Substitutions in a nanobody designed against a desulfoferrodoxin domain protein

The target is the desulfoferrodoxin ferrous iron-binding domain-containing protein of Candidatus Portnoybacteria.

Target sequence: MLISFPENPEKLTAFEKMHIPAVWLLGSQIKVTVGEKPHLMMPNHFIEWIELYDGEECLARVELRPQQKAEFIVDIGGRVGYFKARALCSQHGLWQSGWR

Starting nanobody, numbered sequentially along the chain: QVQLQESGGGLVQPGGSLRLSCAASGSTSGIVQMGWYRQAPGKQRELVAAINRSGSTLYADSVKGRFTISRDNAKNTVYLQMNSLKPEDTAVYYCTAVDGSYFKLYWGQGTQVTVSS

This is the structural model for those sequences.
Amino acid sequence: MLISFPENPEKLTAFEKMHIPAVWLLGSQIKVTVGEKPHLMMPNHFIEWIELYDGEECLARVELRPQQKAEFIVDIGGRVGYFKARALCSQHGLWQSGWR
Amino acid sequence: QVQLQESGGGLVQPGGSLRLSCAASGSTSGIVQMGWYRQAPGKQRELVAAINRSGSTLYADSVKGRFTISRDNAKNTVYLQMNSLKPEDTAVYYCTAVDGSYFKLYWGQGTQVTVSS
């Protein structure tokens, strides 16, 4: 599956703002939101799942249903890493956070 | 490697406004997130607002519509405009920054905000 990620991570398009996951370090937790603008969560158009990675290692995954918010929080304790997130949109494919 | 210096705190009446500033110095090119936390006496530290390099923002529900986080063109200074202040906003406000290489969180020393008649 082709992964889409930001053309310019410092200036997202409106479409990218809906799909590119945002990764936030909040104390000992990471919050992932999809996207920077809340994505629709309707039965025929929603974010199906979100994954959090440290490098190539998947740390956590959440399966989502319509009517849920497209977000999750993972407690990472004191873990230090290069964190990125992936999210699958039912209509618009797979998207990943991060800087090229 | 990153040092954060807050300013702008003080005493203000309910309904008033304050603008906090936080300047980052040191190895700032890797900063991917800046933000503000607060801690009232006897309470846990809580997120107030955060802003990332793309300019997207995150707010605590308790401050939405009243507080605005922003970042200057140089991306080394973050601001918190606090309007319609309430006594429950009284806290020490801490600036934060995140270095994206290892997602390391840096903290400032804090600035006191007191909302009181």

All structures and effects on binding described here are computed predictions, not laboratory measurements.

The first candidate carries Q33Y in CDR1, where the glutamine rests against target W24 and hydrogen-bonds to the backbone of target L25. Predicted binding after Q33Y is greatly reduced, and the starting sequence remains the working design. No reliable placement is found for the variant. A rigid ring probably cannot reproduce the fit and backbone bond of the flexible amide.

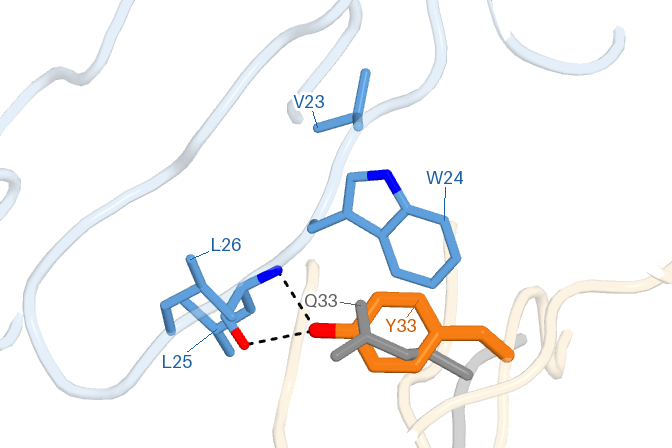
Q33Y beside target V23, W24, L25 and L26, with the old side chain in gray, the new one in orange and target residues in blue. Here and below, any dashes link polar atoms that lie close in one sampled model; the text goes by what most predictions agree on, which may be fewer bonds.

F103Y+L105E alters CDR3, where F103 lies against target V23, L25 and F83, and L105 only grazes target L25 and G27. The sequence containing both is predicted to bind more tightly and becomes the working design. Y103 keeps the packing and adds a hydrogen bond to the target F83 backbone, while E105 stays peripheral. Hydrogen bonds from binder Y37 to target G27 and binder S56 to target E36 disappear. The new hydroxyl may help, but neither substitution can be credited alone.

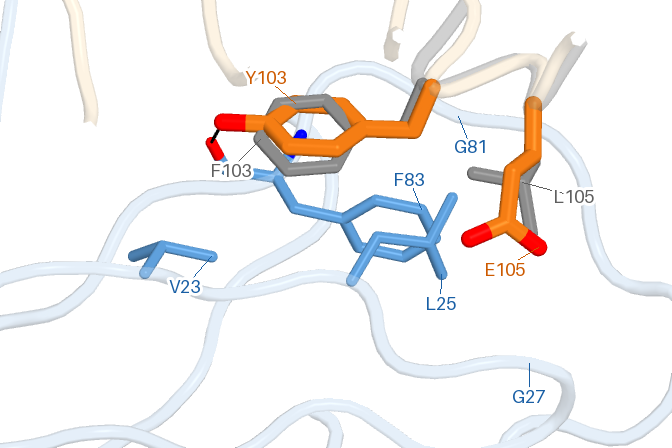
F103Y+L105E with target V23, L25, G27, G81 and F83.

L58T replaces a CDR2 leucine that contacts target W24, L26 and K31. The prediction flags a large affinity loss, and leucine is retained. T58 reaches only W24, and binder Y103 loses its backbone bond, although binder S56 regains its bond to target E36. Threonine is probably too short and polar to cover this largely nonpolar patch.

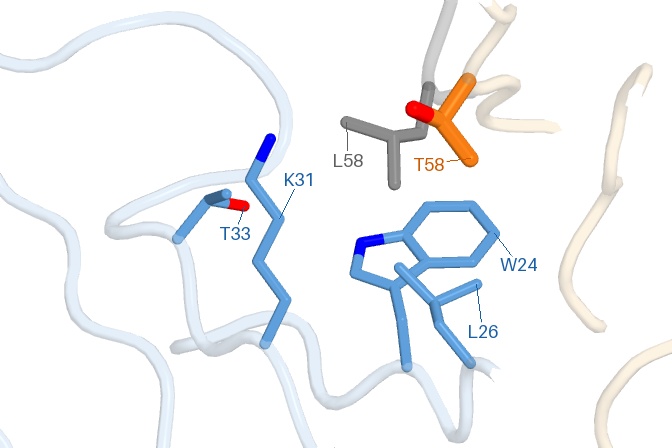
L58T with target W24, L26, K31 and T33.

N52W changes another CDR2 residue that rests on target W24. The variant is expected to bind far less strongly and is dropped. Its position on the target is unresolved, which suggests that an indole does not fit the space asparagine occupies.

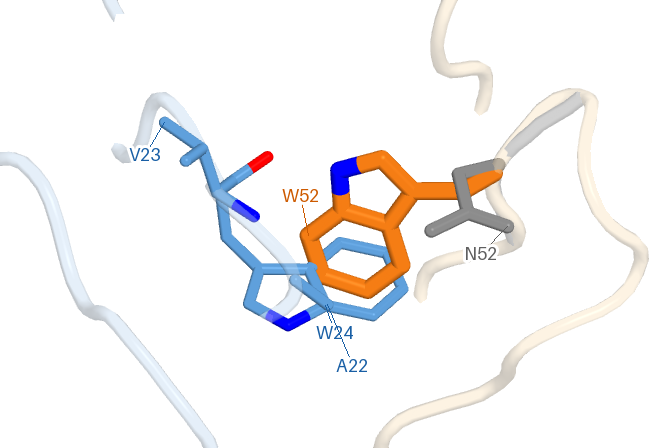
N52W laid onto the working design's pose, with target A22, V23 and W24.

S56A removes the hydroxyl from a CDR2 serine touching target W24 and E36. With A56 in place, the binder is predicted to bind about as well, and serine stays. Alanine touches the same residues, so the hydroxyl appears dispensable.

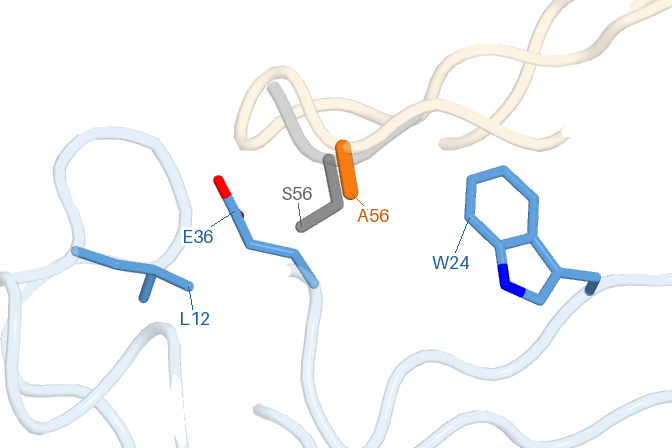
S56A with target L12, W24 and E36.

Q33P+Y103V replaces the glutamine at target W24 and L25 and the tyrosine at target V23, L25 and F83, each of which also bonds to target backbone. The variant is predicted to bind far less strongly than the working design and is discarded. No dependable complex emerges. Proline lacks the side-chain amide and valine lacks the ring and hydroxyl, so either could be responsible.

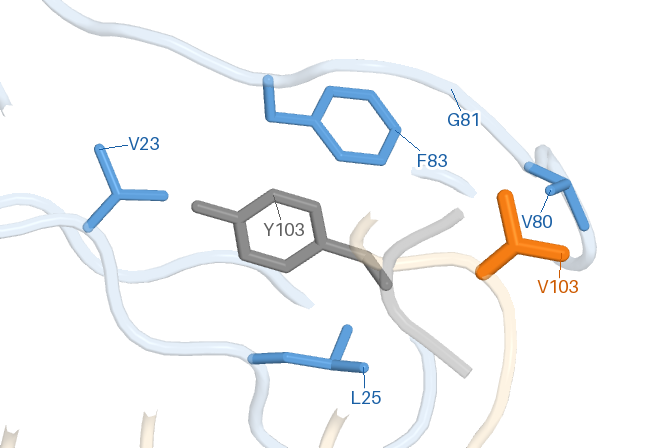
Y103V laid onto the working design's pose, with target V23, L25, V80, G81 and F83.

N52R+V98T alters the asparagine on target W24 and a CDR3 valine on target L25. Computed binding after this pair is sharply reduced, and neither substitution is kept. The binding geometry is uncertain. Arginine may crowd W24, and threonine brings a hydroxyl to a nonpolar contact, but their effects cannot be separated.

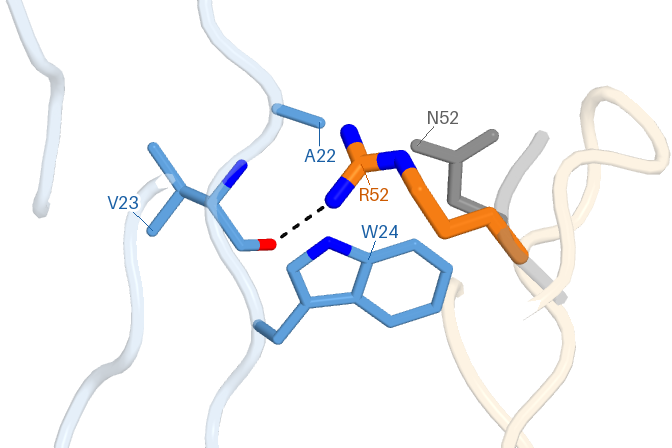
N52R with target A22, V23 and W24.

L58F+Y103F changes the leucine spanning target W24, L26 and K31 and reverts the tyrosine that packs on target V23, L25 and F83 and bonds to the F83 backbone. This sequence is predicted to bind more loosely and is set aside. F58 touches only L26. F103 keeps V23 and F83 but loses L25 and the hydroxyl bond, while its backbone bonds to that of target G81. Binder Y37 regains its bond to target G27. Lost packing at either position could explain the decline.

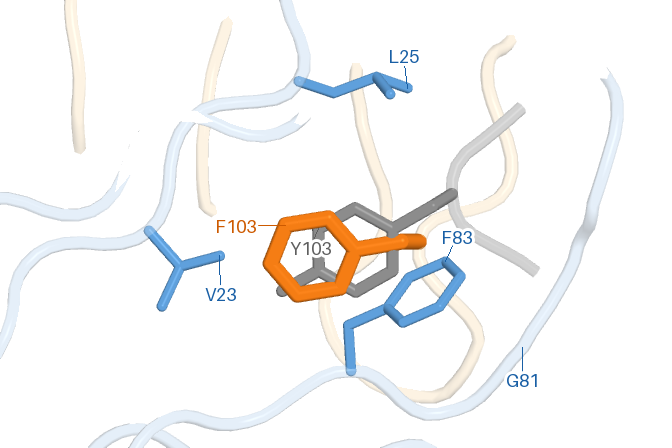
Y103F with target V23, L25, G81 and F83.

E105D shortens a glutamate that makes only glancing contact with target L25 and G27. The prediction flags a large loss of affinity, so glutamate stays. The variant has no credible binding mode. The sparse contacts of E105 do not explain this sensitivity.

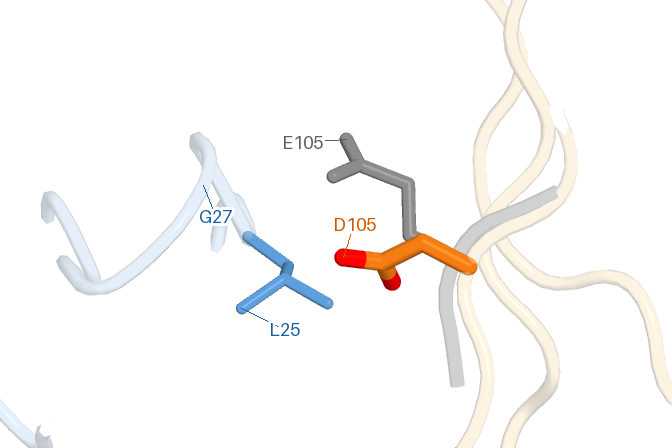
E105D laid onto the working design's pose, with target L25 and G27.

S54D places a charge in CDR2, where the serine touches target L12. The variant is expected to bind about as strongly and is not adopted. D54 still touches L12. Elsewhere, binder V32 meets target W99 and the binder T57 backbone bonds to target E36, while binder Y103 leaves target V23 and L25. These changes may offset one another.

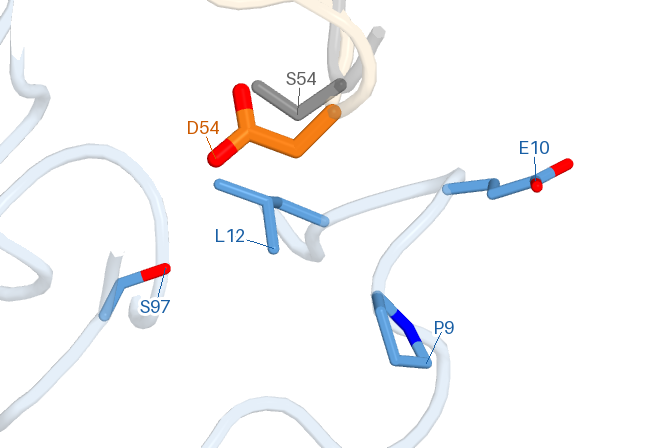
S54D with target P9, E10, L12 and S97.

L58Y puts a phenol in place of the leucine on target W24, L26 and K31. With Y58, the binder is predicted to bind worse, and the working design is unchanged. Tyrosine keeps W24 and L26 but misses K31. Binder Y37 and S56 recover their hydrogen bonds, while binder Y103 loses its own. A flat ring seems to supply useful bulk but to fit less well than leucine.

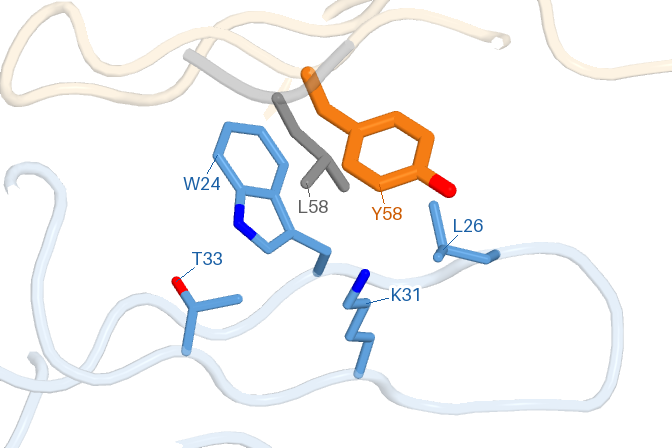
L58Y with target W24, L26, K31 and T33.

S101Y enlarges a CDR3 serine that only brushes target G81 and Y82. The variant is predicted to bind more strongly than the working design and replaces it. Y101 has no persistent target contact at this stage. Binder V32 gains target W99, while binder Y102 loses target V80 and binder Y103 loses target V23. The contacts give no clear explanation, although CDR3 may be settling differently.

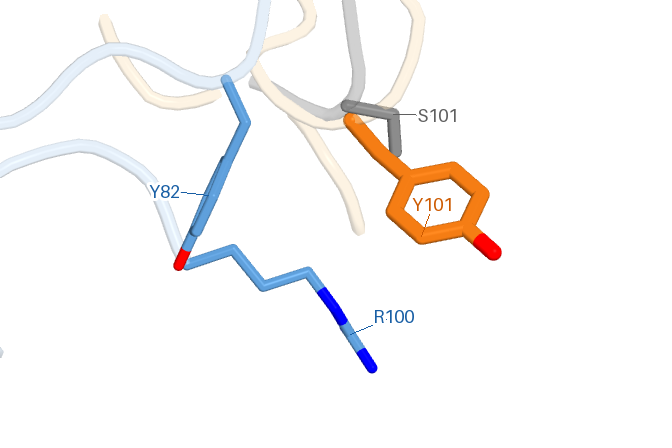
S101Y with target Y82 and R100.

L58V shortens the leucine, which now contacts target W24 and K31. Predicted binding after L58V is greatly reduced, and leucine is again retained. V58 touches W24 alone. Binder V32 loses target W99 and binder S54 loses target L12, although binder Y37 bonds to target G27 again. Valine fares much like threonine, which points to short reach or beta-branching more than to polarity.

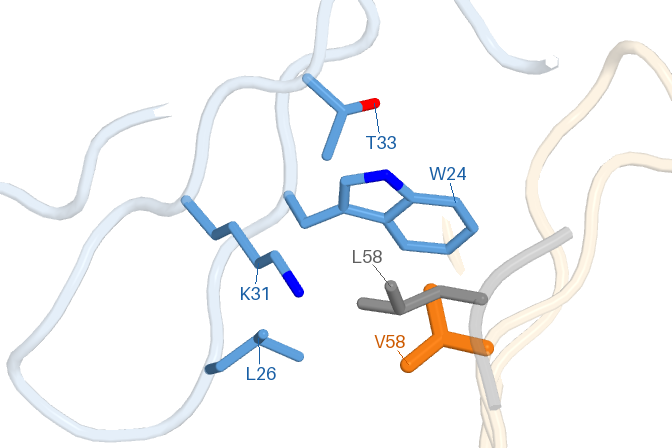
L58V with target W24, L26, K31 and T33.

S56I replaces a serine that now touches only target W24. The sequence containing I56 is predicted to bind more tightly and becomes the working design. Isoleucine contacts target L12, A22, W24 and E36. Since alanine was neutral, the gain probably comes from filling a mostly hydrophobic space that smaller side chains leave open.

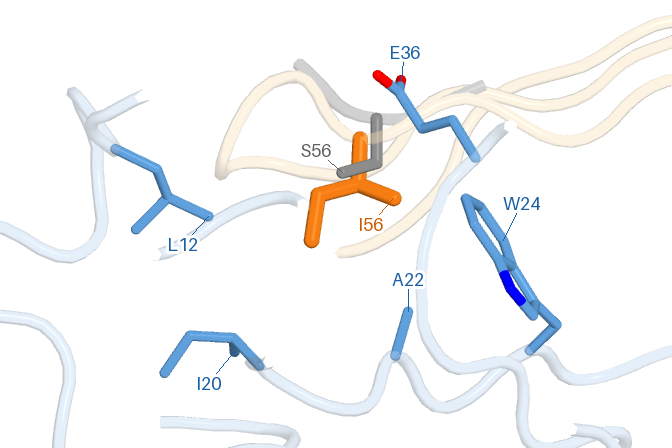
S56I with target L12, I20, A22, W24 and E36.

G55L+L58K changes a CDR2 glycine at the fringe of target K17 and E36, together with the leucine on target W24. The prediction flags a large affinity loss, and the pair is discarded. The variant cannot be placed with confidence. Leucine may strain a turn that needs glycine, or lysine may be disfavored near target K31; this candidate does not distinguish the two.

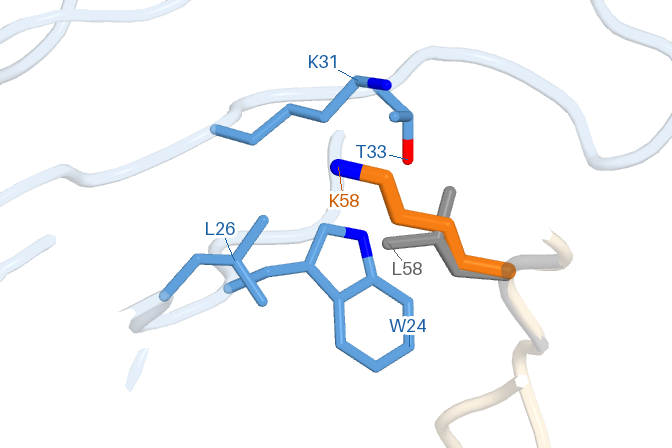
L58K laid onto the working design's pose, with target W24, L26, K31 and T33.

N52V exchanges the asparagine on target W24 for a nonpolar residue of similar size. The variant is expected to bind far less strongly and is not kept. V52 still touches W24, but the binder shifts. Binder V32 and V98 lose target W99, and binder S54 loses a hydrogen bond to the target P9 backbone. Bulk alone therefore seems not to explain the losses at position 52, where asparagine's shape and polarity may help hold CDR2 in place.

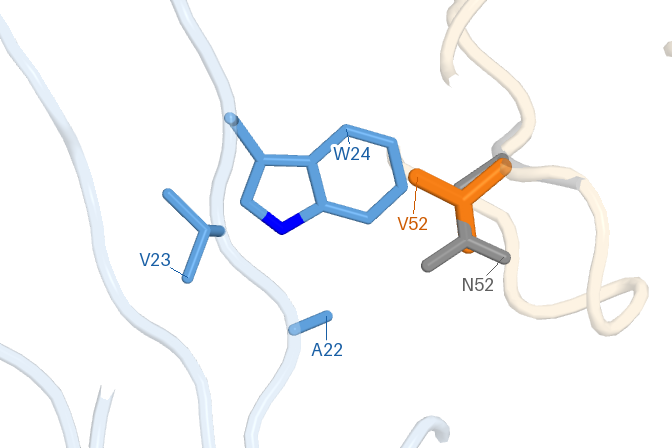
N52V with target A22, V23 and W24.

The best design carries S56I+S101Y+F103Y+L105E. It has a confidently modelled interface and is predicted to bind far better than the starting nanobody.

Final sequence: QVQLQESGGGLVQPGGSLRLSCAASGSTSGIVQMGWYRQAPGKQRELVAAINRSGITLYADSVKGRFTISRDNAKNTVYLQMNSLKPEDTAVYYCTAVDGYYYKEYWGQGTQVTVSS

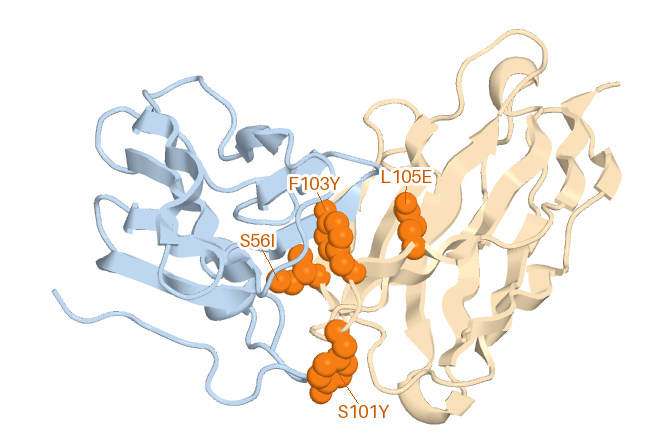
The final complex, with the target in pale blue, the binder in pale orange and side chains that differ from the start as orange spheres.

The predictions favor a binder that surrounds target W24, here with Q33, A50, N52, I56 and L58, while binder L47 covers target L26. Glutamine at 33, which bonds to the target L25 backbone, and asparagine at 52 are preferred over every replacement tried. Position 58 favors leucine, with aromatic residues costing less than short, beta-branched ones. Position 56 favors a larger aliphatic side chain that reaches target L12 and A22. Nearby, binder S54 bonds to the target P9 backbone and binder T57 to target E36, and binder D61 forms a salt bridge with target K69.

A second patch centers on target W99, which is contacted by binder V32, V98 and Y103. In the final model Y103 also lies against target V80 and F83, without its earlier backbone bond, and binder Y101 packs against and hydrogen-bonds to target R100. The predictions favor tyrosine at 101 and the pairing of Y103 with E105. They disfavor large rings at 33 and 52, valine at 52, short side chains at 58 and aspartate at 105.